The target is a DUF1918 domain-containing protein from Nocardia.

Target sequence: MPSRRSAKNSLSDSDIRQLAAAVDAGRSPTVWFTADAVGIEEGRSGKVVAVADPGEPDFLHVRPAGSGDTLAFSPTELTLTRPRRNPPRASR

Starting nanobody: QVQLVEYGGGSVQAGGYLRLSCVASGSTSGINLMGWYRQAPGKERELVASIYSSGSTYYADSVKGRFTISRDNAKNTVYLQMNSLKPEDTAVYYCAANSRGEERSIYWGQGTQVTVSS

Predicted complex (target, then binder):
Amino acid sequence: MPSRRSAKNSLSDSDIRQLAAAVDAGRSPTVWFTADAVGIEEGRSGKVVAVADPGEPDFLHVRPAGSGDTLAFSPTELTLTRPRRNPPRASR
Amino acid sequence: QVQLVEYGGGSVQAGGYLRLSCVASGSTSGINLMGWYRQAPGKERELVASIYSSGSTYYADSVKGRFTISRDNAKNTVYLQMNSLKPEDTAVYYCAANSRGEERSIYWGQGTQVTVSS
């Protein structure tokens, strides 16, 4: 049934330029992992530490939330769009 | 599976130099990025330098101008030349390799101690 990887919100070239500019300004902008991210759960956040040469496949260096590690990811594994939240539990 | 073995750690006076090497073996065809992290006691492990198979590099600000990373793709070996060492460079240095593919993996060596004394 359910097919699959669905994230078409991954980083565009414009998004990558925005992230690179933020990192050059000394910031660590937030990104989120898409369904295409391998080894990291979809929707987890991370901080961009570096943007390496875009000619490389995994040129975005990101530290996932709750991790001490900085890992390398491709643009298809990341998004600037906060993931859709699940509906709140009917507690109210 | 990838195995990483570090060589070249040791003790040196401030202002000195060391060269680390890391040899990758096993299923290495998927590795596209290797690098060095370090961890001082009581601190988080931090990225020091990394290098892509293309030769593109990244350096943490704290080591720019003093450390040089290089690699030999044919041998799956990465090197870290550490010059102008300072006591704050004292740490366990870990080689890391990022594997690309269906499973995102980072492989770690066992670490090698670098101690810089004044």

Every structure here is a computer model, and every effect on binding is predicted from those models rather than measured.

## Variant 1: S50Q/R104Y

We begin with the starting nanobody as our template, numbering each chain sequentially. Binder S50 only grazes target H61. Binder R104 is much busier: it forms salt bridges with target D58 and E77, lies against V38 and F73, and hydrogen-bonds to the A72 backbone.

S50Q/R104Y is predicted to be deleterious, and no reliable pose emerges. Losing a positive charge beside two acids is a plausible cause, though we cannot separate the mutations.

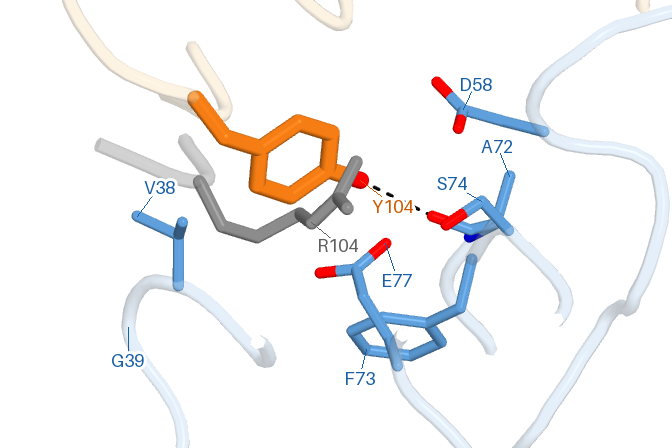
R104Y near target D58, F73 and E77, with the old side chain in gray, the new one in orange and target residues in blue. Throughout, dashed lines are the polar contacts of just the one model drawn; the text goes by what most predictions agree on, which may be fewer bonds.

## Variant 2: N32Y/R104E

Now R104 becomes glutamate, while N32, which brushes target P57 and D58, becomes tyrosine.

This pair is predicted to be deleterious too. We have no trustworthy contacts to inspect, but glutamate would probably repel the acids that arginine attracts. The template stays.

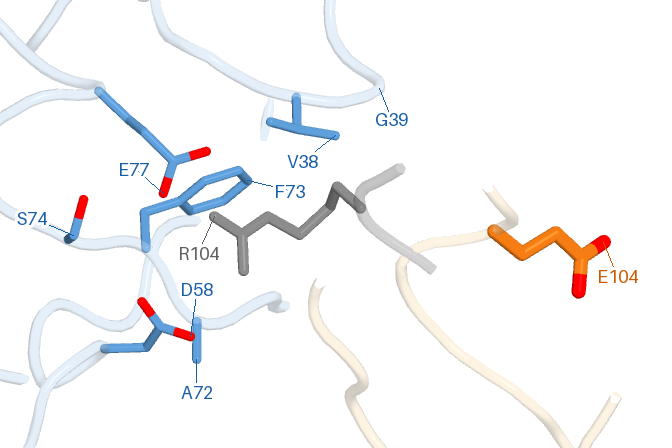
R104E overlaid on the template's pose, beside target D58 and E77.

## Variant 3: Y52I/N98Y

Let's turn to binder Y52, in CDR2. It rests against target A52, E56 and D58 and hydrogen-bonds to the D58 backbone. Binder N98, in CDR3, hardly reaches target A72.

Y52I/N98Y is predicted to be deleterious, with the binder's placement uncertain. Isoleucine offers neither a broad ring nor a hydroxyl, which may account for the loss.

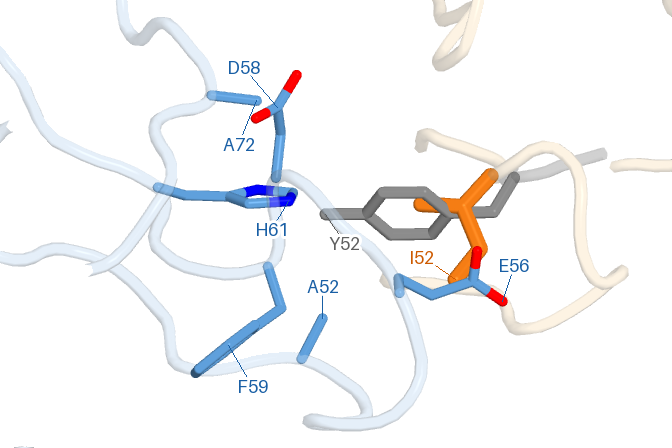
Y52I overlaid on the template's pose, near target A52, E56 and D58.

## Variant 4: Y52L/N98D

Take the same two residues, and try leucine at 52 with aspartate at 98.

Again the change is predicted to be deleterious, and no convincing pose appears. Both variants remove Y52, suggesting that an aliphatic side chain is a poor substitute, but both also alter N98.

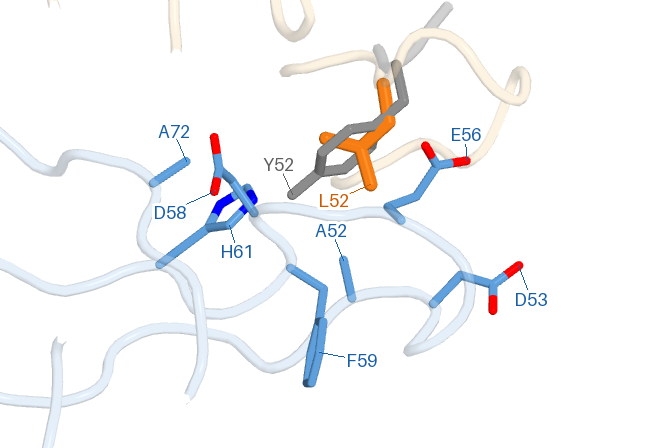
Y52L superimposed on the template's pose, with target A52, E56, D58 and H61.

## Variant 5: S56N/R100K

Binder S56 hydrogen-bonds to target E56. Binder R100 leans on target P57 and pairs with D58. The mutations keep the first position polar and the second positive.

The combination is predicted to be beneficial and becomes our template. N56 hydrogen-bonds to both target D53 and E56, while K100 touches target V38 and bridges D58 and E77. Each new residue thus engages two acids, which may outweigh a lost contact between binder L47 and target T70.

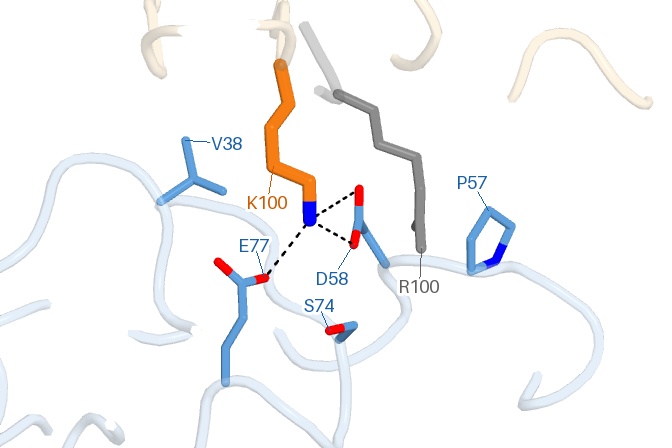
R100K among target V38, P57, D58 and E77.

## Variant 6: N56Q/R104Y

Here we lengthen N56, the partner of target D53 and E56, by one carbon. Tyrosine replaces R104, which in this template pairs with target E77, contacts L71 and F73, and bonds to the V38 and A72 backbones.

The variant is predicted to be deleterious and lacks a dependable pose. R104Y is the likelier culprit, since tyrosine cannot reproduce that network, although glutamine may contribute.

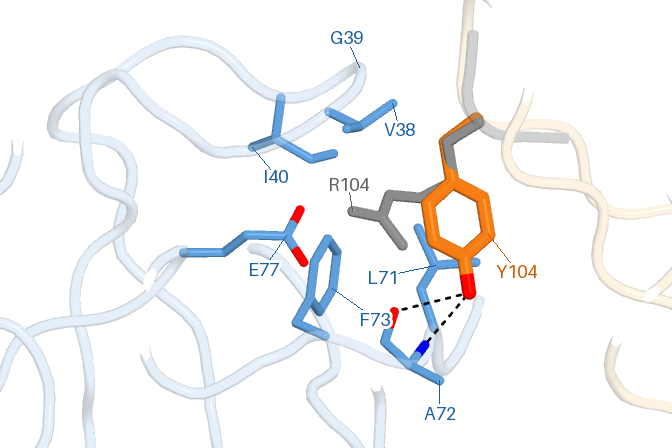
R104Y beside target V38, L71, A72, F73 and E77.

## Variant 7: K100I/E103Y

Both mutations lie in CDR3. K100 bridges target D58 and E77 and touches V38, whereas binder E103 only skims target V38.

Together they are predicted to be strongly deleterious. The pose is unresolved, but isoleucine cannot form salt bridges, so a reasonable guess is that the acids miss their positive partner.

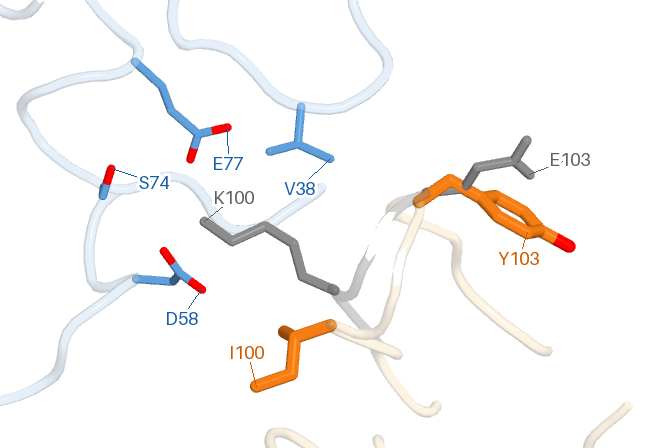
K100I/E103Y overlaid on the template's pose, near target V38, D58 and E77.

## Variant 8: S50V/S54Q

What about enlarging two CDR2 serines? S50 sits at the edge of target H61, and S54 hydrogen-bonds to target E56.

That is predicted to be strongly deleterious, with no credible complex to examine. Glutamine may be too long to preserve serine's bond, or branched valine may fit poorly at 50.

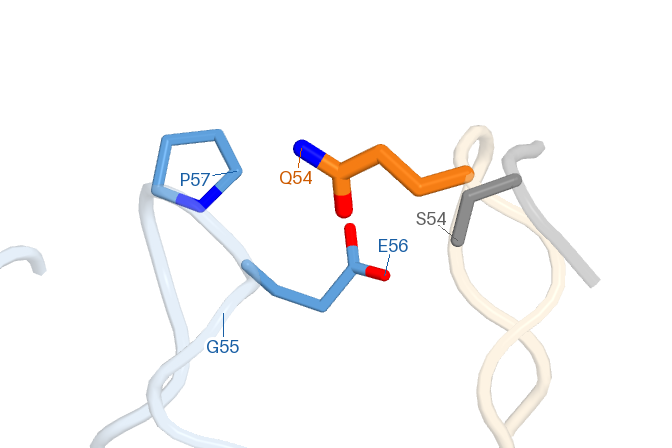
S54Q placed on the template's pose, beside target G55, E56 and P57.

## Variant 9: N56W/E103R

Next, tryptophan replaces N56, which bonds to target D53 and E56. We also reverse the charge of E103, on the fringe of target V38.

This variant is predicted to be beneficial, and we carry both mutations forward. W56 spreads across target A50, V51, A52 and D53, while R103 stays peripheral. Binder L33, Y37 and L47 gain contacts with target H61, D69 and T70, respectively, although binder Y52 loses its packing against target D58 and a bond to H61. The gain could reflect broader packing, a charge better suited to this acidic surface, or both.

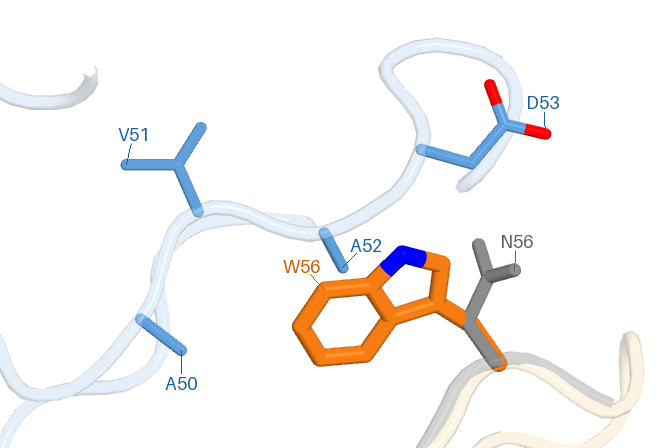
N56W along target A50 to D53, with the old binder laid onto the new pose.

## Variant 10: W56S/K100R/R104E

W56, covering target A50 to D53, and K100, bridging target D58 and E77, return to their starting identities. R104, another partner of target E77, becomes glutamate.

The trio is predicted to be strongly deleterious and yields no reliable pose. Charge repulsion at 104 is a natural suspect, though this variant alone cannot establish it.

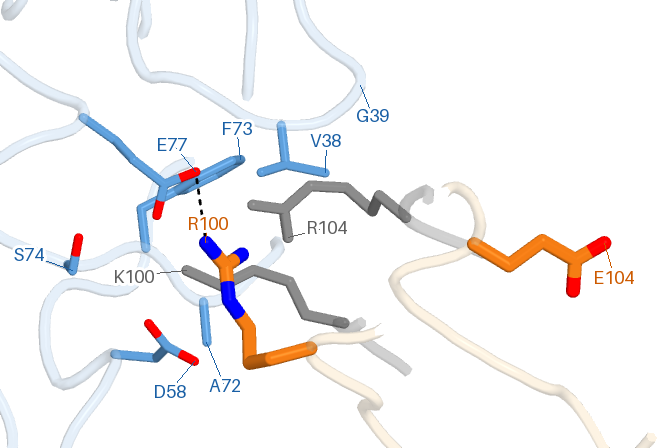
K100R/R104E near target V38, D58, F73 and E77.

## Variant 11: W56S/K100R

Now we make the same two reversions while leaving R104 in place.

The result is predicted to be deleterious, though less severely, which points to R104E for the extra damage in variant 10. S56 bonds to target E56, and R100 keeps both salt bridges. However, the tryptophan's packing disappears, along with the contacts gained by binder L33, Y37 and L47. Those losses may outweigh the contacts that Y52 recovers.

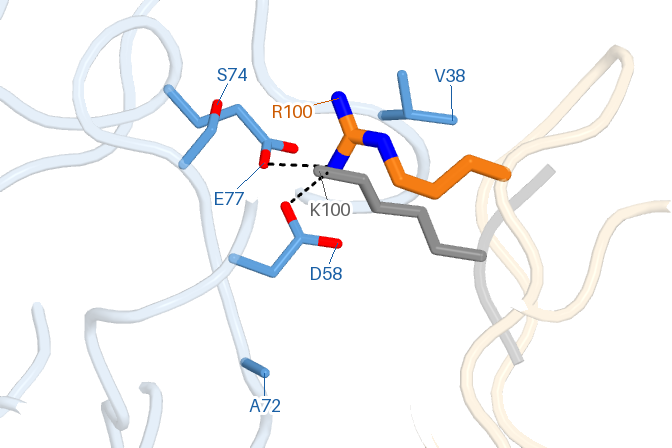
K100R beside target V38, D58 and E77.

## Variant 12: L33N/N98F

Binder L33, in CDR1, nestles against target H61, L71 and A72, and binder N98 now touches target L71. We make the first polar and the second aromatic.

This exchange is predicted to be strongly deleterious. Without a clear pose, we can only suggest that asparagine sacrifices hydrophobic contact or that the rigid phenyl ring crowds the site.

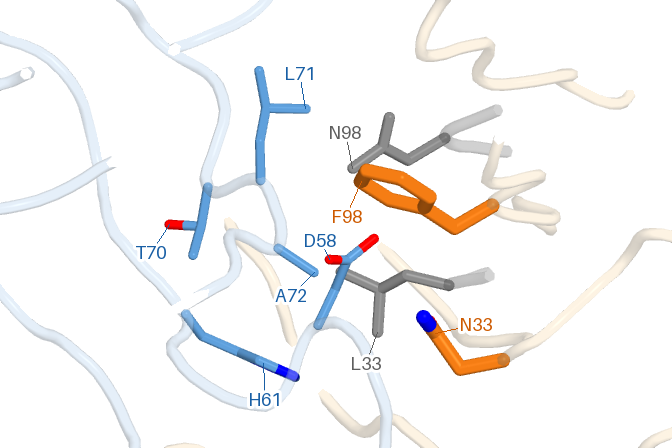
L33N/N98F around target H61, L71 and A72.

## Variant 13: S50G/S54K

Back to the serines. S50 still grazes target H61, while S54 holds target E56 through both backbone and side chain.

S50G/S54K is predicted to be strongly deleterious, leaving the placement uncertain. Lysine beside an acid sounds attractive, but serine's short reach may matter more than charge. Glycine could also loosen the start of CDR2.

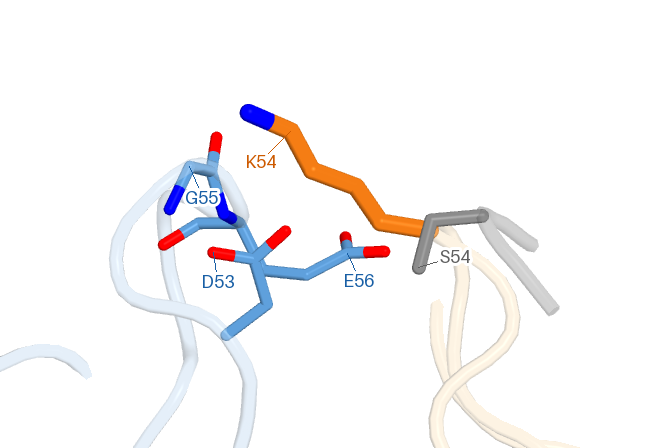
S54K overlaid on the template's pose, near target D53, G55 and E56.

## Variant 14: W56N/Y58V

Here two CDR2 aromatics shrink. W56 covers target A50 to D53, and Y58 lies against target V49, A50 and H61.

The pair is predicted to be strongly beneficial and gives us a new template. N56 bonds to target E56, and V58 meets target A52 and H61. Binder Y52 regains its bond to H61, while framework E44 and R45 engage target R63, though binder N32, L33 and Y37 each lose a contact. Perhaps less bulk lets the whole nanobody settle differently.

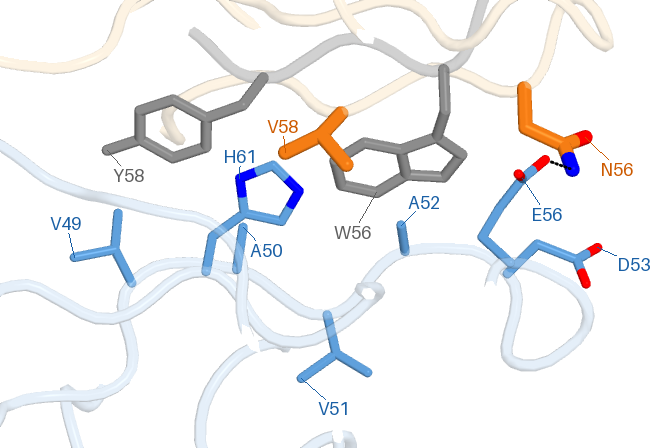
W56N/Y58V facing target A50, A52, D53, E56 and H61.

## Variant 15: S50N/S53R/N98L

These three binder residues make little contact. S50 brushes target H61, S53 has no steady partner, and N98 scarcely reaches target L71.

The combination is predicted to be beneficial, so all three mutations join the template. N50 hydrogen-bonds to target H61, and L98 packs against target L71. Binder L33 and V58 pick up target H61 and A50, respectively. Matching polar with polar and hydrophobic with hydrophobic probably helps. R53 still has no steady partner, so contacts do not explain any role it plays.

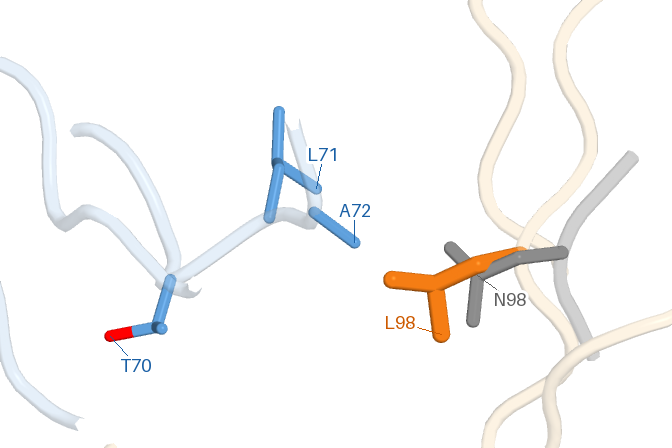
N98L next to target T70, L71 and A72.

## Variant 16: L33I/V58Y

L33, which touches target H61, becomes isoleucine. V58, resting on target A50, A52 and H61, returns to tyrosine.

This is predicted to be strongly deleterious, and no dependable pose emerges. Alongside variant 14, it suggests that position 58 prefers a compact residue, although isoleucine's different branching could also be responsible.

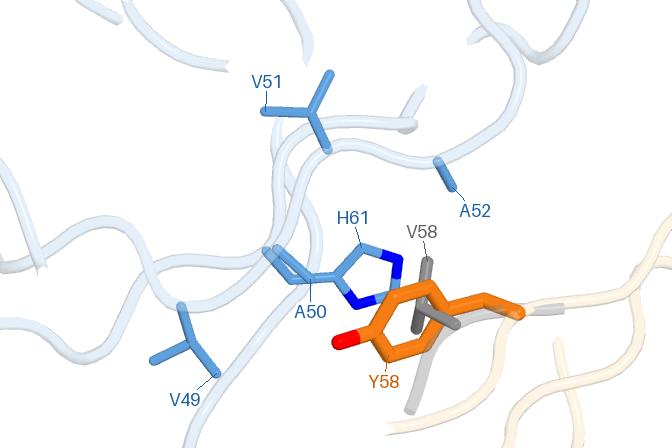
V58Y near target A50, A52 and H61.

## The resulting design

The best design overall is variant 15, which carries S50N/S53R/S56N/Y58V/N98L/R100K/E103R. Relative to the start, this set is predicted to be strongly beneficial, and its interface is modelled with confidence.

Final sequence: QVQLVEYGGGSVQAGGYLRLSCVASGSTSGINLMGWYRQAPGKERELVANIYRSGNTVYADSVKGRFTISRDNAKNTVYLQMNSLKPEDTAVYYCAALSKGERRSIYWGQGTQVTVSS

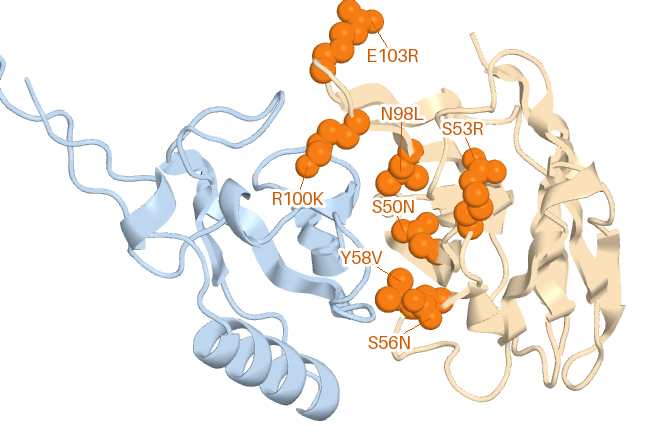
The final complex, with the target in pale blue, the binder in pale orange and side chains that differ from the start as orange spheres.

So what does this target want? In CDR3, the predictions favor positive charge facing target D58 and E77: lysine at 100 and, with the clearest support, arginine at 104, which also bonds to the target backbone. Binder L98 and I106 supply hydrophobic contact with target L71.

In CDR2, they favor short polar residues, with N50 meeting target H61, and S54 and N56 meeting target E56. Binder Y52 contributes a ring and hydrogen bonds, while V58 and CDR1's L33 pack around target H61. Framework Y37, E44, R45, L47 and W108, never mutated here, complete the interface along target R63, D69 and T70.

The predictions disfavor variants that remove the positive charge at 100 or 104, make 52 aliphatic, lengthen 54, replace L33, put an aromatic at 98 or restore tyrosine at 58. Because the mutations come in groups, treat most of these single-position preferences as inferences.